Side-chain changes in a minibinder against ribosomal protein bS6

Target, small ribosomal subunit protein bS6 from Bacillota: MGAKKASRRPKLGGANMKKYEIMYILNATLEETARKEEVSKLQSILEKNGAKVTDTKEWGVKDLAYPIKKQSKGYYVVLKVSAEAASLKEFDRLAKLDTNVIRHLITVDQD

Starting binder, a helical design of 72 residues: ESPGERRRKLKALKAKYIPGFDRALQRLFPDSPAKRRMWRRRFLVYLAKASSTDGAATIFEIAVAKAAHDAQ

Backbone model:
């Protein structure tokens, strides 16, 4: 219940909602329990900020195109999200700070 | 970042990443020019939104991963 935000950012869907795709890559060395907690945490951040996660696909461990910090593999997760752009800001901020998230990208799902 | 600065940066990012992306597309979709055009266009749209070199490398990696998944 982290809804201490000003009323300027409603959690309801509506005319400002767009479809986004979020891909994030987790540290491949995370044990299954820690990985499940991380996936749940990241989804909760979106939902608490008014985003609706409409699909989640865990693509699993894949080779990285460019090794990152001596790692050649990452655990890939793809989300389809319906949200206002403002609702994604907290996810973006926290994903950048999360040491378990190697990379992430939010794109508009209109390709 | 000014509009002129962004346009110059995008041109440099295209020069850096498009050749590698085109090679990946040829490997993934040798018999489908339509799929190669589609993924190249998606990559260029993603790249246009990049704000830094770090962002562009992430965009390249993620676009390759998405295209490879589509090729399966």
């Amino acid at each position: 219940m982290g809804a201490k935000k000003a009323s300027r950012r409603p959690k309801l869907g509506g005319a400002n909602m767009k479809k986004y795709e979020i891909m994030y890559i987790l540290n491949a060395t995370l044990e299954e329990t820690a990985r499940k907690e991380e996936v749940s945490k990241l989804q909760s951040i979106l939902e608490k900020n008014g985003a609706k996660v409409t699909d989640t696909k865990e693509w699993g461990v894949k080779d990285l195109a460019y090794p990152i910090k001596k790692q050649s593999k990452g655990y890939y997760v793809v989300l389809k999200v319906s949200a206002e752009a403002a609702s994604l800001k907290e996810f973006d901020r926290l994903a950048k700070l999360d040491t378990n998230v190697i990379r992430h990208l939010i794109t508009v799902d209109q390709d | 970042e000014s509009p002129g600065e962004r346009r110059r940066k995008l041109k440099a990012l295209k020069a850096k990443y498009i050749p590698g992306f085109d090679r990946a597309l040829q490997r993934l979709f040798p018999d489908s020019p339509a799929k190669r055009r589609m993924w190249r266009r998606r990559f260029l749209v993603y790249l246009a939104k990049a704000s830094s070199t770090d962002g562009a490398a992430t965009i390249f990696e993620i676009a390759v991963a998405k295209a490879a998944h589509d090729a399966q």

The site is a face of the target's β-sheet together with neighbouring loops. Target M23, I25 and L105 form a hydrophobic patch, bordered by E21, W59, Y76, R103 and T107, while target L64, A65 and Y66 lie in a loop alongside.

The binder meets this surface mainly through helix 3. Its I59 and I62 rest on target L105, its T58 hydrogen-bonds to target R103, and its F60 lies against target Y66. Binder E61 hydrogen-bonds to the target loop backbone and Y76, and binder K66 forms a salt bridge with target E21. Helix 2 adds Y46, which touches target T107.

All structures and outcomes here are computed predictions, not measurements, and real binding may differ. Each candidate is built on and compared with the best design so far, called the working design.

1. The A57Y/T58Q variant is predicted to bind the target less well. In the working design, both helix 3 residues sit by target R103: A57 only grazes it, while T58 lies against it and makes a hydrogen bond. The candidate has no reliable modelled pose. The larger side chains may crowd the arginine or disturb that bond, but the two effects cannot be separated. Neither mutation is kept.

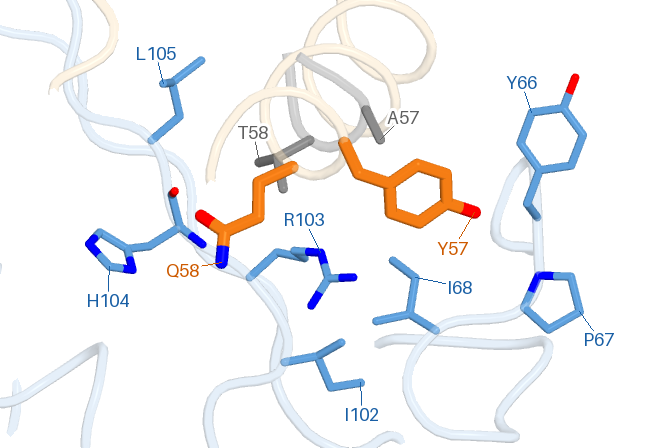
Binder A57Y/T58Q near target Y66, R103 and L105, with old side chains in gray, new ones in orange and target residues in blue. These views use one predicted model apiece and draw its polar contacts as dashes; only those that persist from model to model count as bonds in the text.

2. With R42I, predicted affinity stays about level with the working design. At this helix 2 position, neither arginine nor isoleucine makes a lasting contact with the target, so there appears to be little to gain or lose in this background. R42 stays.

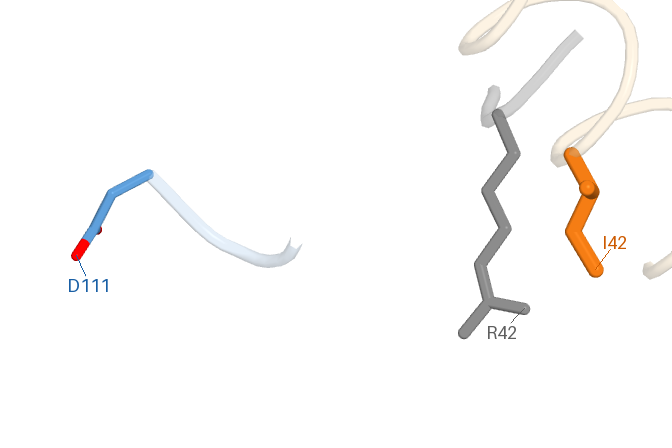
Binder R42I with target D111.

3. Under I62Y, the computed strength of the interaction is roughly unchanged. Binder I62, in helix 3, sits against target M23, H104 and L105. Tyrosine could offer these residues a nonpolar ring, but the candidate cannot be placed on the target with confidence, so contacts do not explain the tie. The mutation is not adopted.

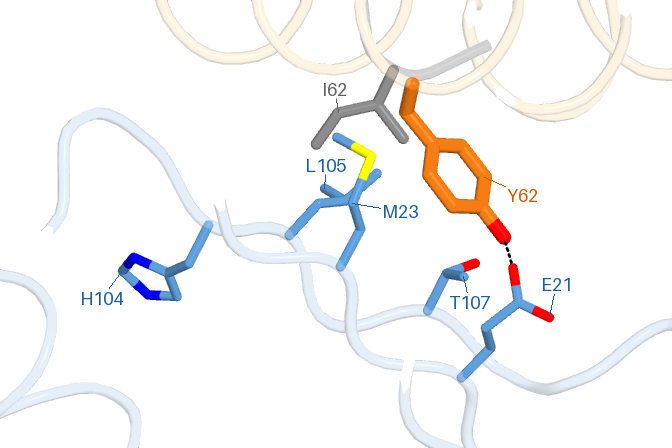
Binder I62Y among target M23, H104 and L105.

4. The K49L substitution reduces predicted affinity for the target. Binder K49, in helix 2, has no persistent target partner, and the candidate's binding geometry is uncertain. Replacing a charged side chain with a greasy one has a cost here that the contacts leave unexplained. The starting sequence remains the working design.

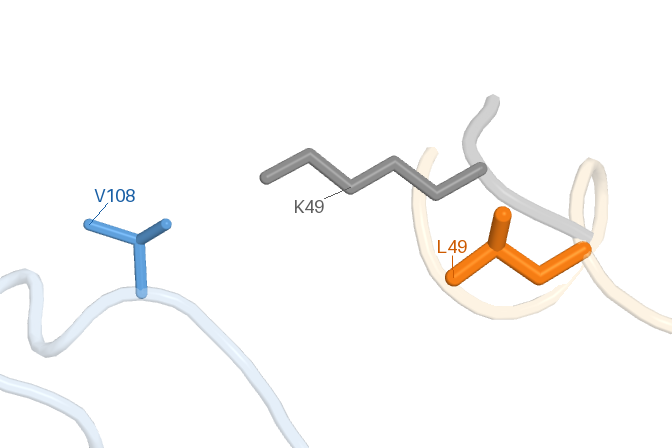
Binder K49L with target V108.

5. The A63Y variant is expected to bind far better. Alanine at this helix 3 position makes no stable contact, whereas tyrosine reaches target L105 and T107. Binder Y46 also gains a hydrogen bond to the backbone of target V108. The ring probably covers sheet surface that a methyl group cannot reach, and may help seat helix 2 as well. A63Y enters the working design.

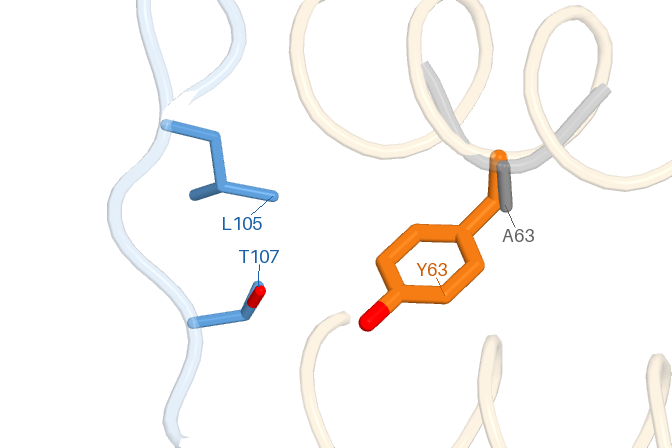
Binder A63Y beside target L105 and T107.

6. With I59W, predicted affinity falls far below that of the working design. Binder I59, in helix 3, rests on target L105, and with tryptophan in its place no dependable pose emerges. A likely reading is that the rigid indole is too large for the space between helix and sheet. The mutation is dropped.

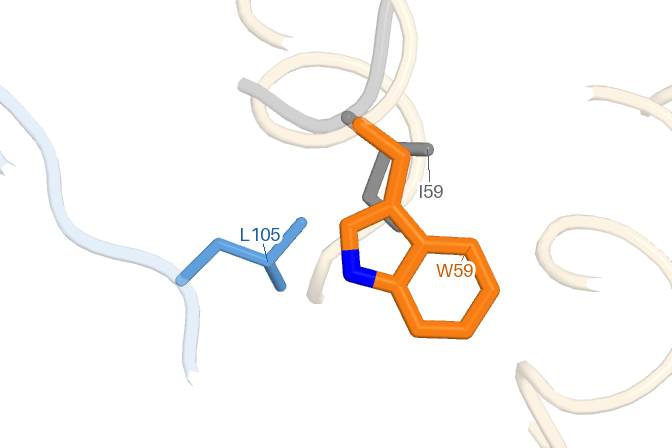
Binder I59W beside target L105.

7. Through Y17L/H69R, the modelled interaction is reinforced. In helix 1, leucine keeps the contact that tyrosine makes with target Y66. In helix 3, arginine lies against target W59 as histidine does, and adds a salt bridge to target E21, although it also approaches the like charge of target K80. Elsewhere, binder L13 and A57 now touch target Y66, and binder V64 meets target A65. The smaller leucine may let the target loop nestle closer, and the charge pair may help, but neither mutation is tested alone. Both are carried forward.

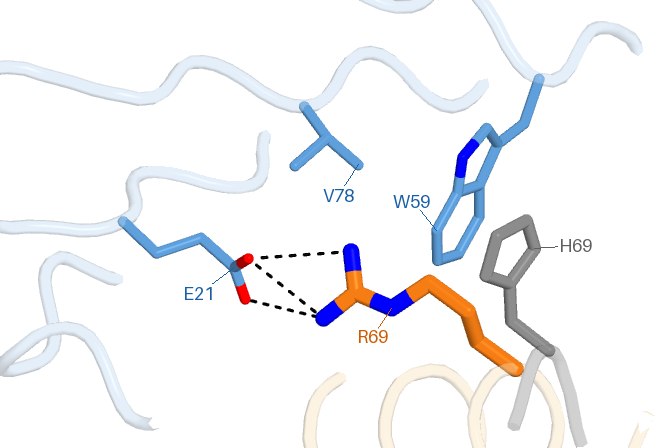
Binder H69R with target E21, W59 and V78.

8. The R42I substitution, made on the current working design, sharply reduces predicted affinity. Binder R42 now lies against target Q110, a contact that isoleucine fails to keep. Binder Y46 loses its hydrogen bond to target V108, binder Y63 leaves target T107, and binder A65 leaves target M23, which binder K66 touches instead. The long arginine seems to steady this side of the interface. Compare candidate 2: a mutation that is harmless in one background can be costly once the residue has a partner. R42 is retained.

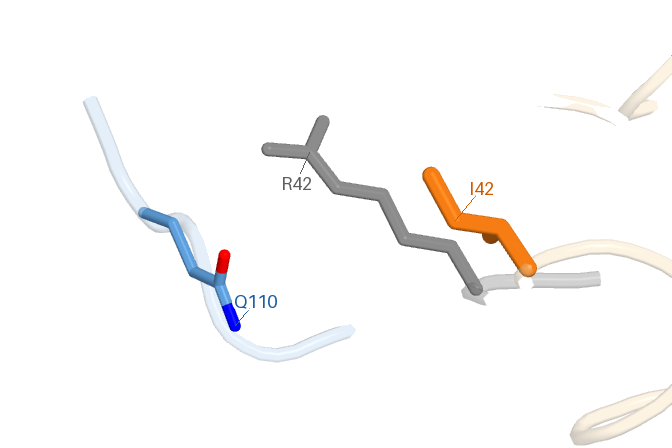
Binder R42I with target Q110.

9. The R42Y/D54P variant is predicted to bind far worse. It replaces the arginine that touches target Q110, along with a helix 3 aspartate that has no regular target contact, and its own pose is unreliable. Losing R42 may be enough, as candidate 8 suggests, but proline lacks a backbone amide hydrogen and could also disturb the helix. The share of each is unknown, and both are discarded.

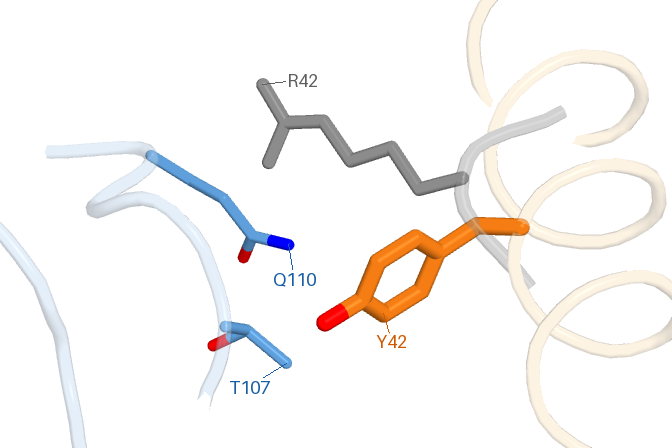
Binder R42Y near target T107 and Q110, with the variant laid onto the earlier design's pose.

10. With D54Y, computed affinity is about the same as for the working design. Where aspartate has no steady partner, tyrosine reaches from helix 3 to hydrogen-bond with the backbone of target I102. Such a bond at the rim of an interface may merely replace one made with water, which would explain the lack of gain. D54 stays.

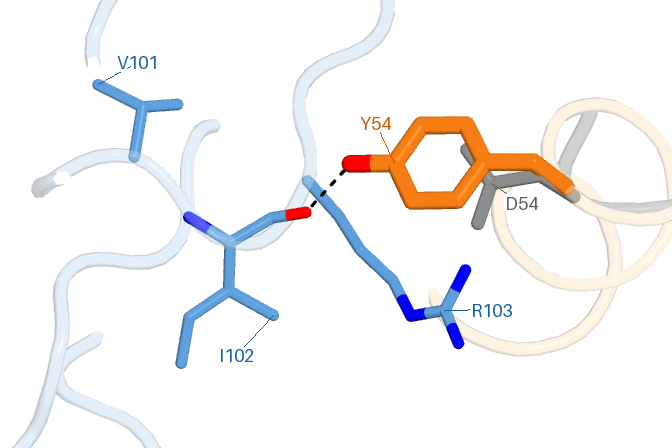
Binder D54Y near target V101, I102 and R103.

11. Owing to T58F, the predicted interaction is severely undermined. Binder T58 both touches and hydrogen-bonds to target R103, while the phenylalanine candidate has no trustworthy placement. The ring removes the hydroxyl and adds considerable bulk. Candidate 1 also enlarges this residue and fares worse, which is consistent with a preference for a small polar side chain. T58 is kept.

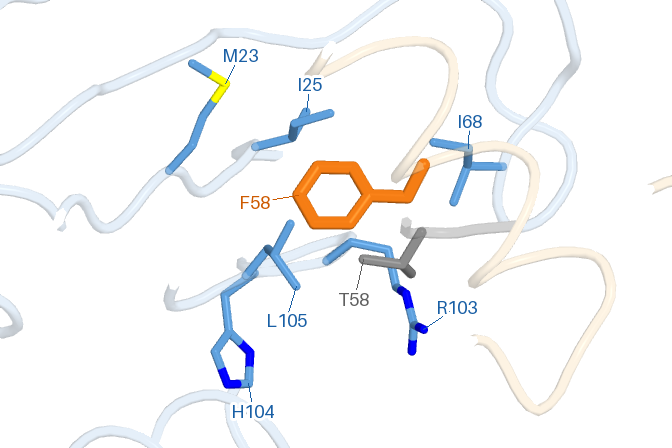
Binder T58F with target M23, I25, R103 and L105.

12. The I59V substitution enhances predicted affinity for the target. Both side chains contact target L105, so the gain does not come from a new partner. Valine is β-branched like isoleucine but one carbon smaller, and may let helix 3 sit more comfortably on the sheet. V59 joins the working design.

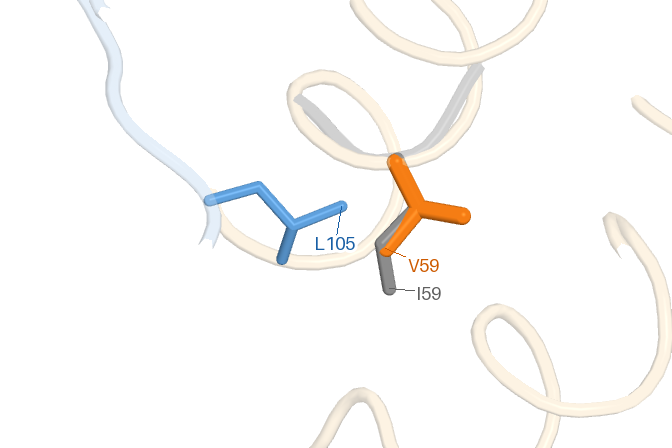
Binder I59V beside target L105.

13. The E61K variant is expected to bind much more weakly. Binder E61, in helix 3, is tucked among target I25, L64, A65 and R103, and hydrogen-bonds to target Y76 and the backbone of target A65 and Y66. With lysine, no convincing complex is predicted. A carboxylate accepts hydrogen bonds that an ammonium group cannot, and the reversed charge would also lie near target R103, so the network is probably lost. E61 remains.

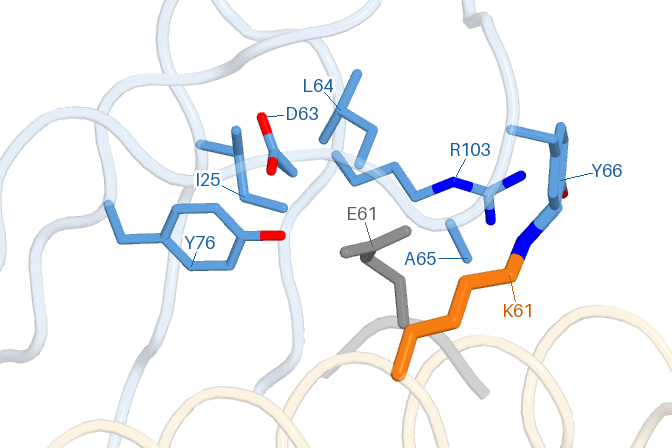
Binder E61K among target L64, A65, Y66, Y76 and R103.

14. With V59M, modelled affinity drops steeply from that of the working design. Methionine still touches target L105, so the contacts alone do not account for the loss. The series at this position is more informative: valine improves on isoleucine, while long methionine and bulky tryptophan both do badly. The space appears to suit a compact side chain, and V59 stays.

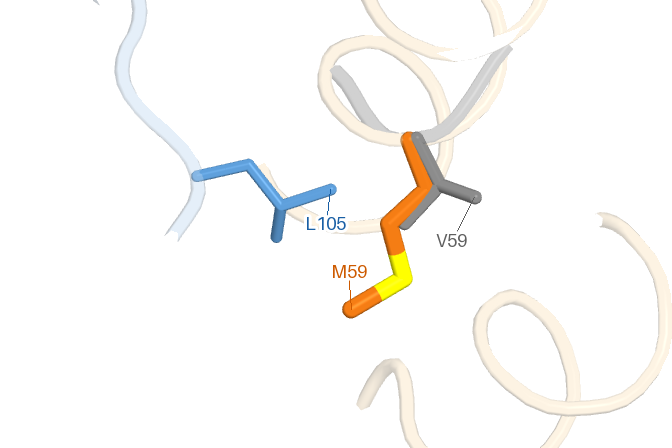
Binder V59M beside target L105.

15. As a result of I62V, the computed interaction is strengthened. Binder I62 contacts target M23, I25 and L105, whereas valine keeps only M23 and L105. Binder K66 also gives up a hydrogen bond to target T107. Fewer contacts do not explain a gain, though the shorter side chain may ease the fit of the helix. Since tyrosine is roughly neutral in the earlier background of candidate 3, size is unlikely to be the whole story. I62V is carried forward.

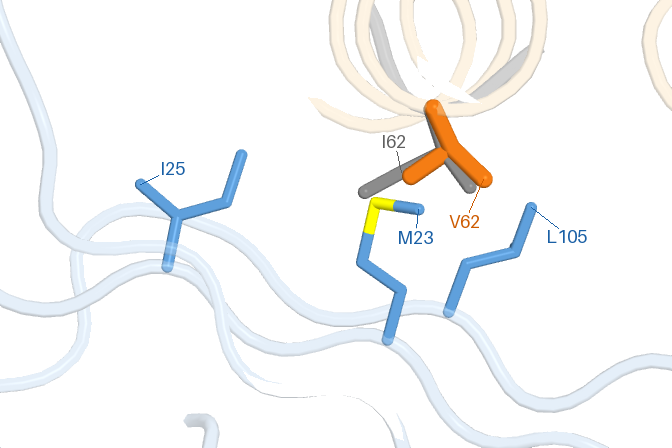
Binder I62V with target M23, I25 and L105.

16. The Y46E substitution lowers predicted affinity for the target. From helix 2, glutamate still touches target T107, but it lacks tyrosine's hydrogen bond to the backbone of target V108. Binder Y63 also loses target T107, while binder K66 gains a contact with target M23. The reach of the ring and its hydroxyl probably help hold this edge in place. Y46 is retained.

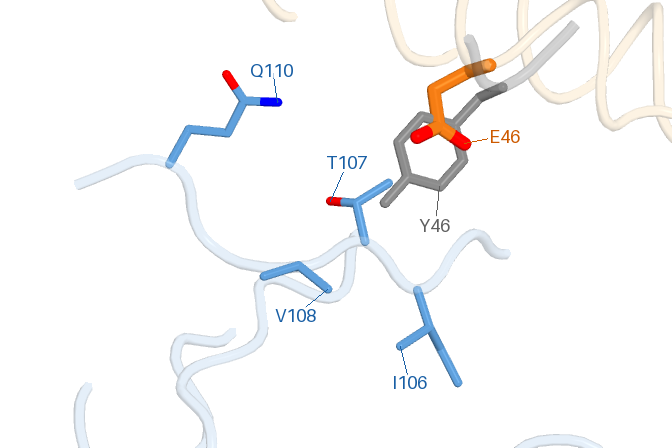
Binder Y46E near target I106, T107, V108 and Q110.

The best design overall is candidate 15, which carries Y17L/I59V/I62V/A63Y/H69R and is predicted to bind far better than the start, with a confidently modelled interface.

Final sequence: ESPGERRRKLKALKAKLIPGFDRALQRLFPDSPAKRRMWRRRFLVYLAKASSTDGAATVFEVYVAKAARDAQ

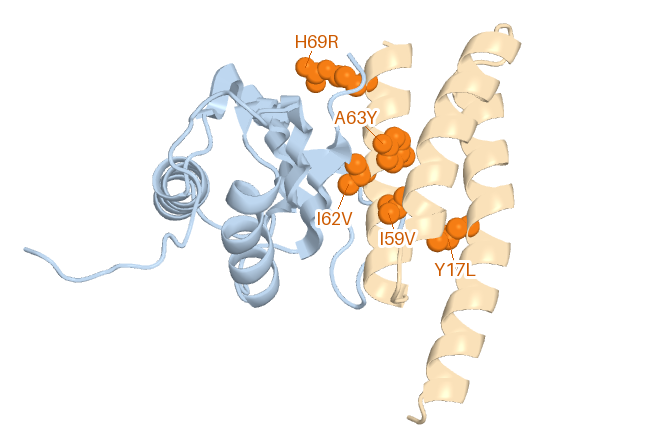
The final complex, with the target in pale blue, the binder in pale orange and the side chains that differ from the start as orange spheres.

Against this target, the predictions favor a helix that presents compact hydrophobic side chains to the sheet, with aromatic residues alongside. Valine suits binder positions 59 and 62, over the patch formed by target L105 and M23. Tyrosine at binder 63 covers target L105 and T107 and brings the largest predicted gain. On helix 2, tyrosine at 46 and arginine at 42 hold the stretch from target T107 to Q110.

The favored polar anchors are a small hydroxyl side chain at binder 58, facing target R103, and glutamate at binder 61, accepting hydrogen bonds from the target loop backbone and Y76. Leucine at binder 17 and arginine at 69 are favored as a pair, against target Y66 and W59 respectively, although in the final complex the salt bridge to target E21 comes from binder K66.

The predictions argue against long or bulky side chains at binder 58 and 59, lysine at 61, glutamate at 46, leucine at 49, and replacing R42 once it engages the target.